Target, a YhcH/YjgK/YiaL family protein from Rikenellaceae: MKQAFELIASTDWTTMEPGIHELDGKDIYVNVMERELKQKPDAKLEIHNEYIDIQVLIRGEEESFGWSERRELKKPLGEFSVENDIQLFDDVPQTYYTMRPGQFTVLFPEDGHAPMVGEGTVRKIIVKVRK

Starting antibody Fv, with each chain numbered sequentially: VH: EVQLVESGGGLVQPGGSLRLSCAASGFTISNVSIHWVRQAPGKGLEWVARILAALRLYRYADSVKGRFTISADTSKNTAYLQMNSLRAEDTAVYYCAKFLKSPGESDGSVWGQGTLVTVSS VL: DIQMTQSPSSLSASVGDRVTITCRASQDLVIDDDDYLAWYQQKPGKAPKLLIYWADKLASGVPSRFSGSGSGTDFTLTISSLQPEDFATYYCQQQLLSPVTFGQGTKVEIK

Structure prediction before any mutation:
């Protein structure tokens, strides 16, 4: 966790090559993304088991996240993927919150989250830290 | 003009060493991965190594770990592949390349012309 | 490591034929609905040339007769009407994880 935050703070992500970069084997990796945001119905809640997310908005206007407590999720959209460490849900998020560039959110396995909500294109990073 | 140019290939005996260079122009290499990919005569493409200098990432195929070292001099905008303890199976054309991984990358896919390395006794 | 298996290893075809080449990955290549798979064309003595990235995105300057499809682990390159300049070897490549891996190649020859 500390190592991940140190690397995030010391790196210029604005021009970094997109995609997956293993920063410390499988223990810490980053996905550098530039994507169009989605409308709320298209952004499904997801959960992870093995990794903690640190999601940082790098460029764009803002990004909103749907959030629900994991234990409250009732409408799975398939089985949990061990390979991809993810399961999607069709539940309506309990709440939404918004990040602006330079802000981050930390999402634990107990946090159901629907990322990528809003208008326009953003650049963001998703740093995965193994539990 | 976006370009990668390899140099340094040649004939070497088994156990010998060579250093390949990959000079980039038209883009800066520090924030992109530079890869080495080789192709033995009549064979397919085999990935060899990757450097992403800004993150100090160095990755190697198992077949070359411990023998090859990838590096970069960002002031010269050049990547290098130091090849030690060369074996006959290292005989190949060596390409340096920048891959296109997602939409919006302005520089696209870039491959050099290749440099031939022949390891023969 | 992600293994990439192409089929067929070679094929013979005539100008104007529709050609399909398949590529299977040993694990899912998708992250956030995007497949990290590329297709390359290589002619003898030349470097590989990118045709398709993100499984179905045509690279700049590539003729529209080339198309990519598939998702997850199974991918297809299609040439809708084969031209004389399309006789070459084709490779799929996963770009998700290091080591980056290529399929073994598919040689397209004149019948």
């Amino acid at each position: 966790m500390k190592q991940a935050f140190e690397l995030i703070a010391s790196t210029d992500w604005t021009t970094m090559e997109p995609g997956i970069h293993e920063l410390d084997g499988k223990d810490i990796y980053v996905n550098v993304m530039e994507r169009e945001l989605k409308q709320k119905p298209d952004a499904k809640l997801e959960i992870h088991n093995e990794y903690i997310d640190i999601q940082v908005l790098i460029r764009g206007e803002e990004e909103s996240f749907g959030w629900s407590e994991r234990r409250e999720l009732k409408k799975p959209l398939g089985e949990f993927s061990v390979e991809n460490d993810i399961q999607l849900f069709d539940d309506v998020p309990q709440t939404y919150y918004t990040m602006r560039p330079g802000q981050f959110t930390v999402l634990f396995p107990e946090d159901g989250h629907a990322p990528m909500v809003g208008e326009g294109t953003v650049r963001k990073i998703i740093v995965k830290v193994r539990k | 003009e976006v370009q990668l140019v390899e140099s340094g290939g040649g004939l070497v005996q088994p156990g010998g060493s060579l250093r390949l260079s990959c000079a980039a122009s038209g883009f800066t290499i520090s924030n992109v991965s530079i890869h080495w990919v080789r192709q033995a005569p009549g064979k397919g493409l085999e990935w060899v190594a990757r450097i992403l200098a800004a993150l100090r990432l160095y990755r190697y195929a198992d077949s070359v770990k411990g023998r090859f070292t990838i590096s970069a001099d960002t002031s010269k905008n050049t990547a290098y592949l130091q090849m030690n303890s060369l074996r006959a199976e290292d005989t190949a054309v060596y390409y340096c390349a920048k891959f296109l991984k997602s939409p919006g990358e302005s520089d696209g896919s870039v491959w050099g012309q290749g440099t031939l390395v022949t390891v023969s006794s | 490591d992600i293994q990439m298996t192409q089929s067929p290893s070679s094929l013979s075809a005539s100008v104007g034929d529709r050609v399909t080449i398949t590529c299977r990955a040993s694990q899912d290549l998708v992250i956030d609905d995007d497949d990290y798979l590329a297709w390359y064309q290589q002619k003898p003595g030349k470097a590989p040339k990118l045709l398709i990235y993100w499984a179905d995105k045509l690279a700049s300057g590539v003729p529209s007769r080339f198309s990519g499809s598939g998702s997850g682990t199974d991918f297809t390159l299609t040439i809708s009407s084969l031209q004389p300049e399309d006789f070459a070897t084709y490779y799929c490549q996963q770009q998700l994880l290091s080591p980056v891996t290529f399929g073994q190649g598919t040689k397209v020859e004149i019948k």

All structures and outcomes here are computational predictions, and none has been tested in the lab.

## Mutant 1: heavy V32W/L52F

Heavy V32W/L52F is a much poorer predicted binder than the starting design, which stays as the template. In CDR-H1, V32 only grazes target E17, whereas W32 lies against E17 and P18. In CDR-H2, F52 keeps the leucine's contacts with target M16 and H21 and adds E17. The pose shifts, however, and despite some new contacts elsewhere, heavy R50 loses its salt bridge to target E17. Two larger rings together may crowd this loop of the target.

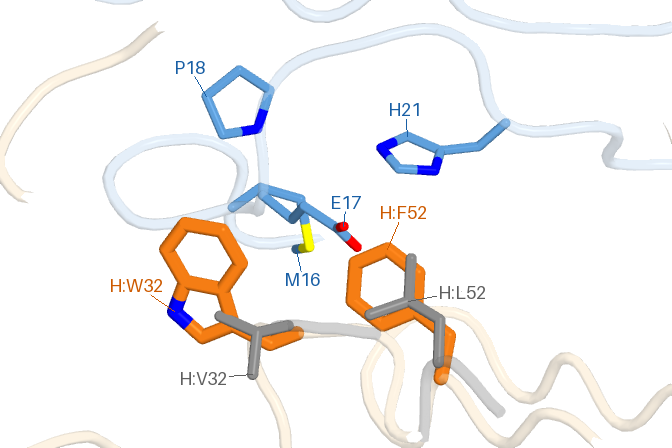
Heavy V32W/L52F beside target M16, E17, P18 and H21, with old side chains in gray, new ones in orange and target residues in blue. Here and below, any dashes link polar atoms that lie close in one sampled model; the text counts only contacts that most of the models share.

## Mutant 2: heavy R59A, light Q27Y

Heavy R59A with light Q27Y is predicted to be neutral, so the template is unchanged. Alanine gives up the hydrogen bond from heavy R59 to the backbone of target E22, and light Y27 loses the glutamine's faint contact with target E83. Heavy R50 also lets go of target E17 and H21. The contacts do not explain why these losses cost so little.

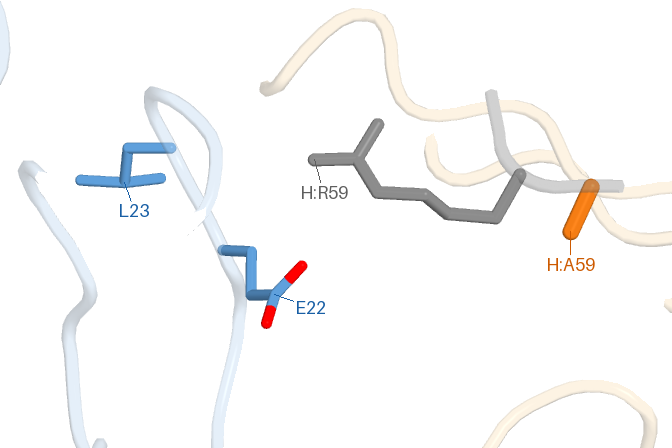
Heavy R59A with target E22 and L23.

## Mutant 3: heavy K101Y, light I31N

Combining heavy K101Y and light I31N is predicted to be strongly deleterious. In CDR-H3, a salt bridge from K101 to target E17 gives way to an uncharged ring resting against the glutamate. In CDR-L1, I31 sits against target I20, which the polar asparagine only brushes. The loss of charge pairing, hydrophobic contact or both could be responsible.

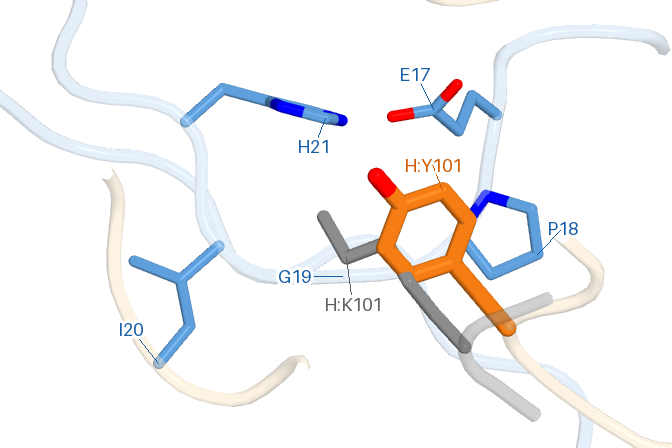
Heavy K101Y near target E17, P18, G19, I20 and H21.

## Mutant 4: light D34G/Y36W

Light D34G/Y36W is predicted to be beneficial and becomes the template. Both original CDR-L1 residues engage target R35, D34 through a salt bridge and Y36 through a hydrogen bond. G34 now hardly reaches the arginine, while W36 settles over target G19. Glycine leaves the backbone exposed to a flat ring, and that fit may outweigh the lost polar bonds, though neither swap is tested alone.

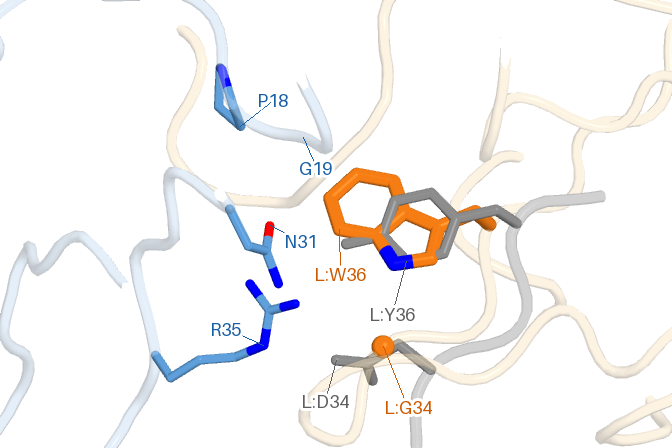
Light D34G/Y36W with target P18, G19, N31 and R35.

## Mutant 5: heavy L55F/L57A/G104S, light I31E

Heavy L55F/L57A/G104S plus light I31E gives a poorer predicted binder. Heavy F55 adds target T11 to the leucine's patch of W13, M16, H21 and L23, and heavy S104 forms hydrogen bonds to target E34 and R59. Light position 31 stays marginal. However, heavy A57 no longer reaches target H21, and heavy R50 and R59 lose their bonds to target E17, H21 and E22. The weakened CDR-H2 contacts plausibly outweigh the gains.

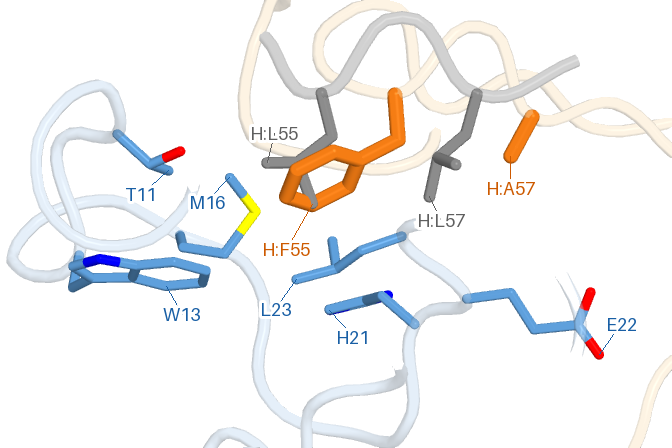
Heavy L55F/L57A with target T11, W13, M16, H21, E22 and L23.

## Mutant 6: heavy L57K, light W36S

Heavy L57K paired with light W36S is predicted to be highly deleterious. In the template, heavy L57 leans on target H21 and light W36 covers target G19. The mutant cannot be placed reliably on the target, so its contacts are unknown. Adding a charge at one nonpolar contact and removing the ring from another could each do harm.

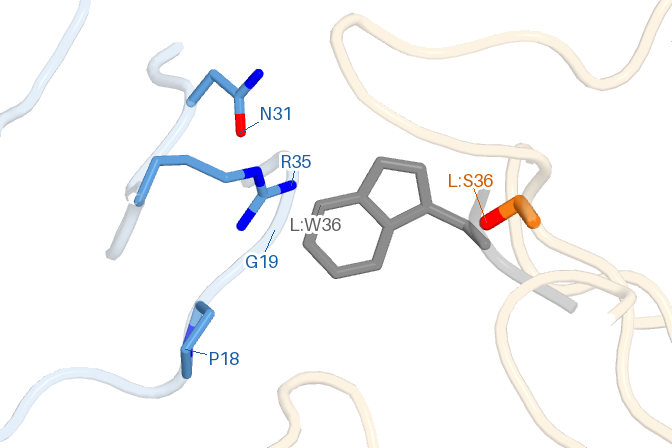
Light W36S and target P18, G19, N31 and R35.

## Mutant 7: light D28W/I31R/D32N/L96H

Light D28W/I31R/D32N/L96H is a far poorer predicted binder. In the template, light D28 hydrogen-bonds to target N84, while light D32 bonds to target N31 and R35 and lies against M33 and I126. Neither replacement holds a lasting contact. Light R31 only skims target I20, and light H96 loses even that. Heavy R50 and K101 also lose their salt bridges to target E17, suggesting that disturbing CDR-L1 loosens the wider interface.

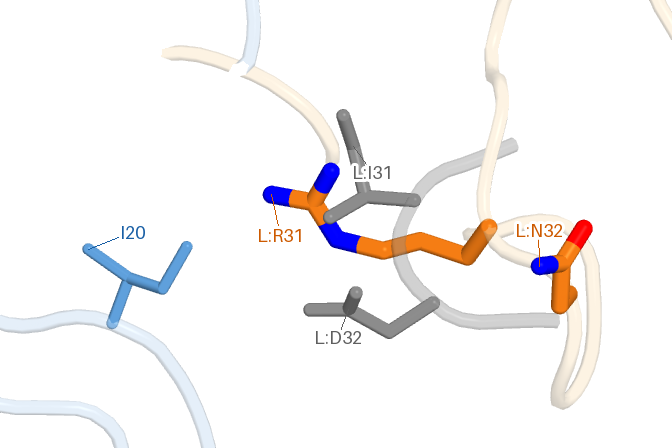
Light I31R/D32N near target I20, with the old binder overlaid on the new pose.

## Mutant 8: heavy S102L/G104Y

The CDR-H3 pair heavy S102L/G104Y is predicted to be strongly deleterious. L102 firms up the serine's slight contact with target P18, while Y104 finds no stable partner where glycine passed close to target E34. These small contact changes do not account for the drop. The loop may depend on the flexibility of glycine.

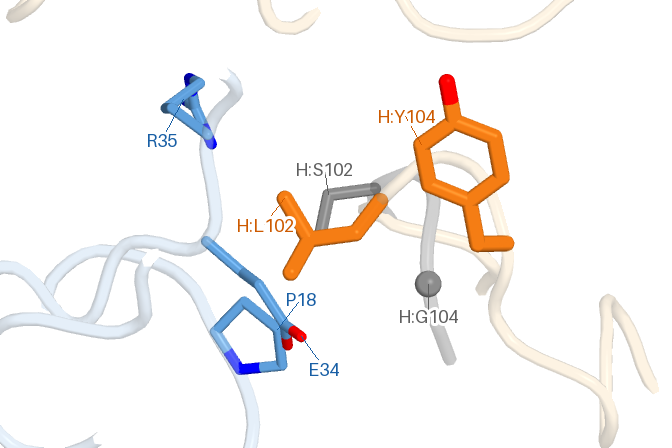
Heavy S102L/G104Y with target P18, E34 and R35.

## Mutant 9: heavy N31R, light D32E

With heavy N31R and light D32E, the design is a much poorer predicted binder. Heavy N31 normally hydrogen-bonds to target T15 and pairs backbone to backbone with E17, while light D32 sits among target N31, M33, R35 and I126. No dependable binding arrangement emerges for the mutant. Both swaps lengthen a short polar side chain, which may spoil a close fit even where the charge is preserved.

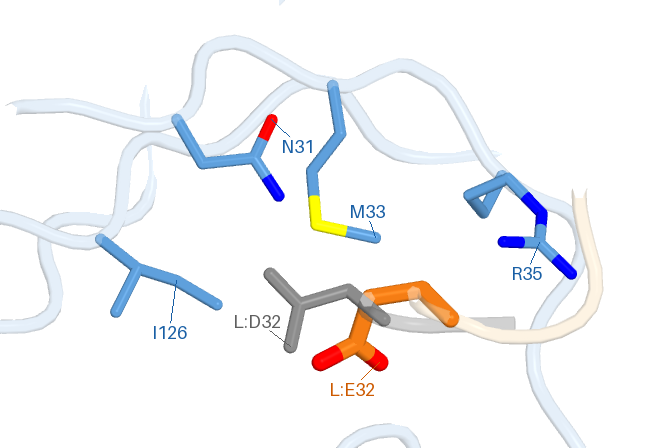
Light D32E with target N31, M33, R35 and I126.

## Mutant 10: heavy L57F, light D32R

Heavy L57F together with light D32R is predicted to be severely deleterious. A ring replaces the leucine next to target H21, and a long positive side chain replaces the aspartate bonded to target N31. The placement is too uncertain to assign new contacts. Extra bulk or repulsion from target R35 might contribute.

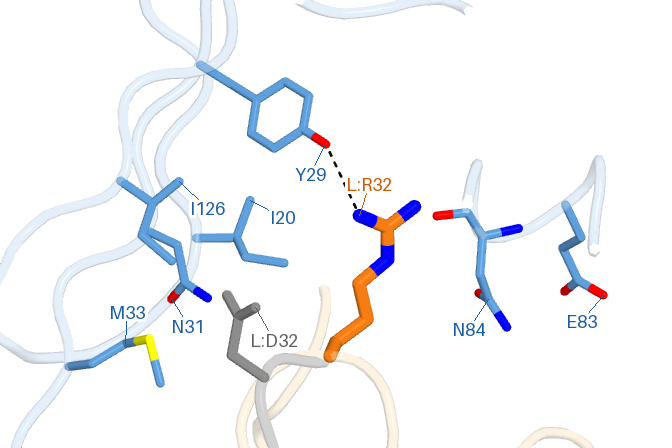
Light D32R with target I20, Y29, N31, M33, E83, N84 and I126.

## Mutant 11: heavy L57I, light S98T

Heavy L57I with light S98T is a better predicted binder and takes over as the template. Heavy I57 rests against target H21 just as leucine did, and neither residue at light 98 holds a consistent target contact. The contacts leave the gain unexplained. Both new residues are beta-branched and might steady the local backbone.

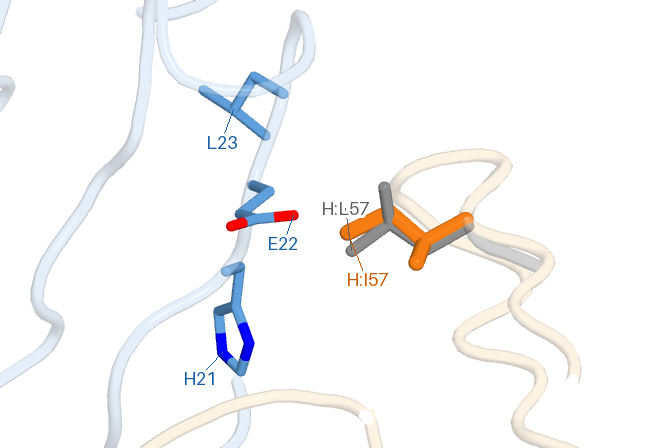
Heavy L57I beside target H21, E22 and L23.

## Mutant 12: heavy V32Y, light V30L/L97W/V100Y

Heavy V32Y with light V30L/L97W/V100Y is predicted to be beneficial, and all four swaps enter the template. In CDR-L3, L97 only brushes target I20, but W97 spreads across I20, E22, K26 and Y29. Light Y100 edges toward the same patch, and light L30 makes a backbone hydrogen bond to target N84.

Heavy Y32 lies against target E17, so a ring can be accommodated at the position changed in mutant 1. Heavy K101 trades its salt bridge to target E17 for a hydrogen bond to the I20 backbone. The broad tryptophan contact is a plausible source of the gain, but no mutant isolates it.

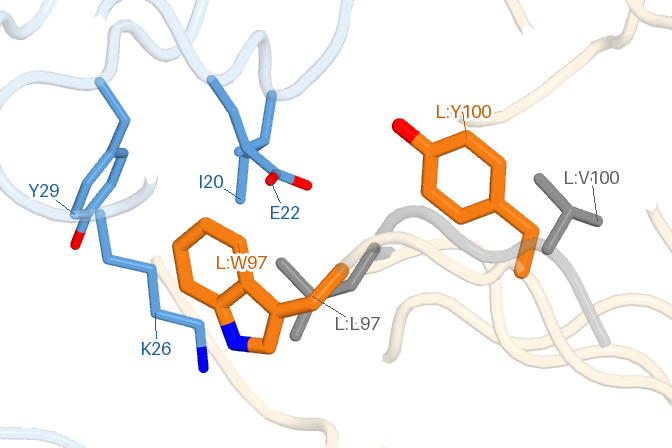
Light L97W/V100Y with target I20, E22, K26 and Y29.

## Mutant 13: heavy K101R/S102N, light L30M/D32P

Heavy K101R/S102N with light L30M/D32P is predicted to be deleterious. Heavy R101 keeps the bond to target I20 and adds contacts with E17 and P18, while heavy N102 hydrogen-bonds to target E34. Light M30 retains the backbone bond to target N84. Light P32, however, loses the hydrogen bond to target N31, and neighboring light D33 gives up its salt bridge to target K38 and moves to M33 and R35. Proline may reshape CDR-L1 at a cost that exceeds the heavy-chain gains.

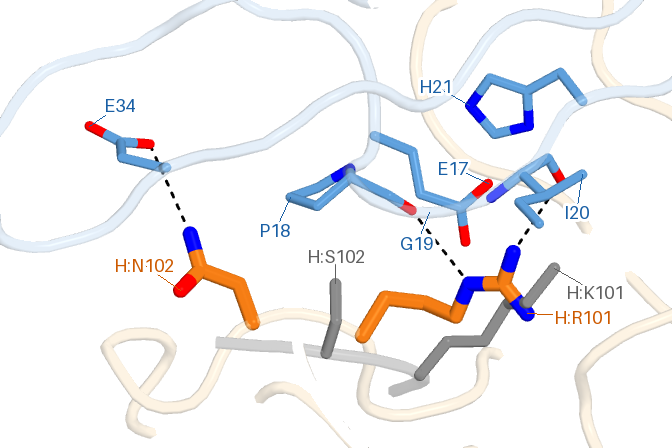
Heavy K101R/S102N with target E17, P18, G19, I20, H21 and E34.

## Mutant 14: heavy G104L, light W97R

Heavy G104L plus light W97R is a far poorer predicted binder. Heavy L104 makes firmer contact with target E34 than glycine does. Light R97, however, leaves the patch of target I20, E22, K26 and Y29 and only grazes E83 and N84. Heavy K101 also loses its bond to the target I20 backbone. Uncovering the patch is a likely cause, though replacing the glycine may contribute.

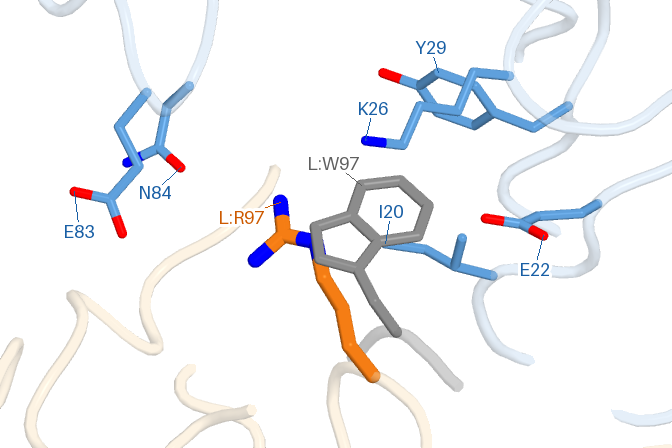
Light W97R with target I20, E22, K26, Y29, E83 and N84.

## Final design

Mutant 12 is the best design and a far better predicted binder than the start. It carries heavy V32Y/L57I and light V30L/D34G/Y36W/L97W/S98T/V100Y, and its interface is modelled with confidence.

Final sequence: VH: EVQLVESGGGLVQPGGSLRLSCAASGFTISNYSIHWVRQAPGKGLEWVARILAALRIYRYADSVKGRFTISADTSKNTAYLQMNSLRAEDTAVYYCAKFLKSPGESDGSVWGQGTLVTVSS VL: DIQMTQSPSSLSASVGDRVTITCRASQDLLIDDGDWLAWYQQKPGKAPKLLIYWADKLASGVPSRFSGSGSGTDFTLTISSLQPEDFATYYCQQQLWTPYTFGQGTKVEIK

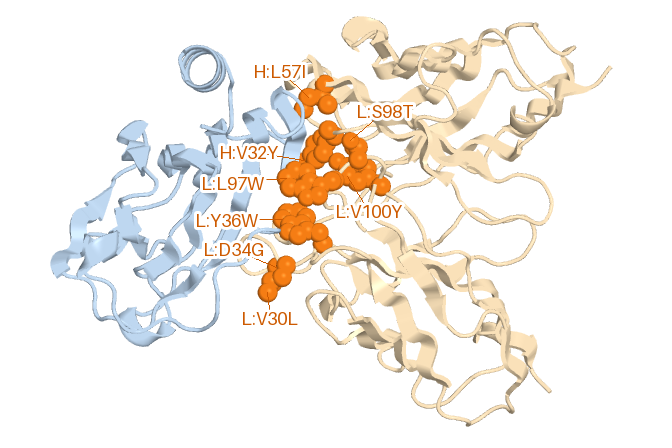
The final complex, with the target in pale blue, the binder in pale orange and side chains that differ from the start as orange spheres.

## What the predictions favor

The modelled interface centers on target T15 through L23. The predictions favor aliphatic residues at heavy 52, 55 and 57 around target M16 and H21, and tryptophans at light 36 and 97 on either side of target I20. Heavy Y32 and S33 meet target E17, while heavy R50 and K101 hydrogen-bond to target H21 and I20.

Short polar side chains suit the flanks: heavy N31 at target T15, and light D28, D32 and D33 at target N84, N31 and K38. In the final model, light T98 and heavy R59 both engage target E22, although the arginine appears dispensable in the starting design.

The predictions argue against replacing light D32, heavy G104 or either of these tryptophans. They also disfavor polar residues at light 31, and alanine, lysine or phenylalanine at heavy 57. All these swaps come in combinations, so individual blame is uncertain. Overall, nonpolar coverage around target G19 and I20 with CDR-L1's hydrogen bonds intact appears more valuable than keeping every salt bridge.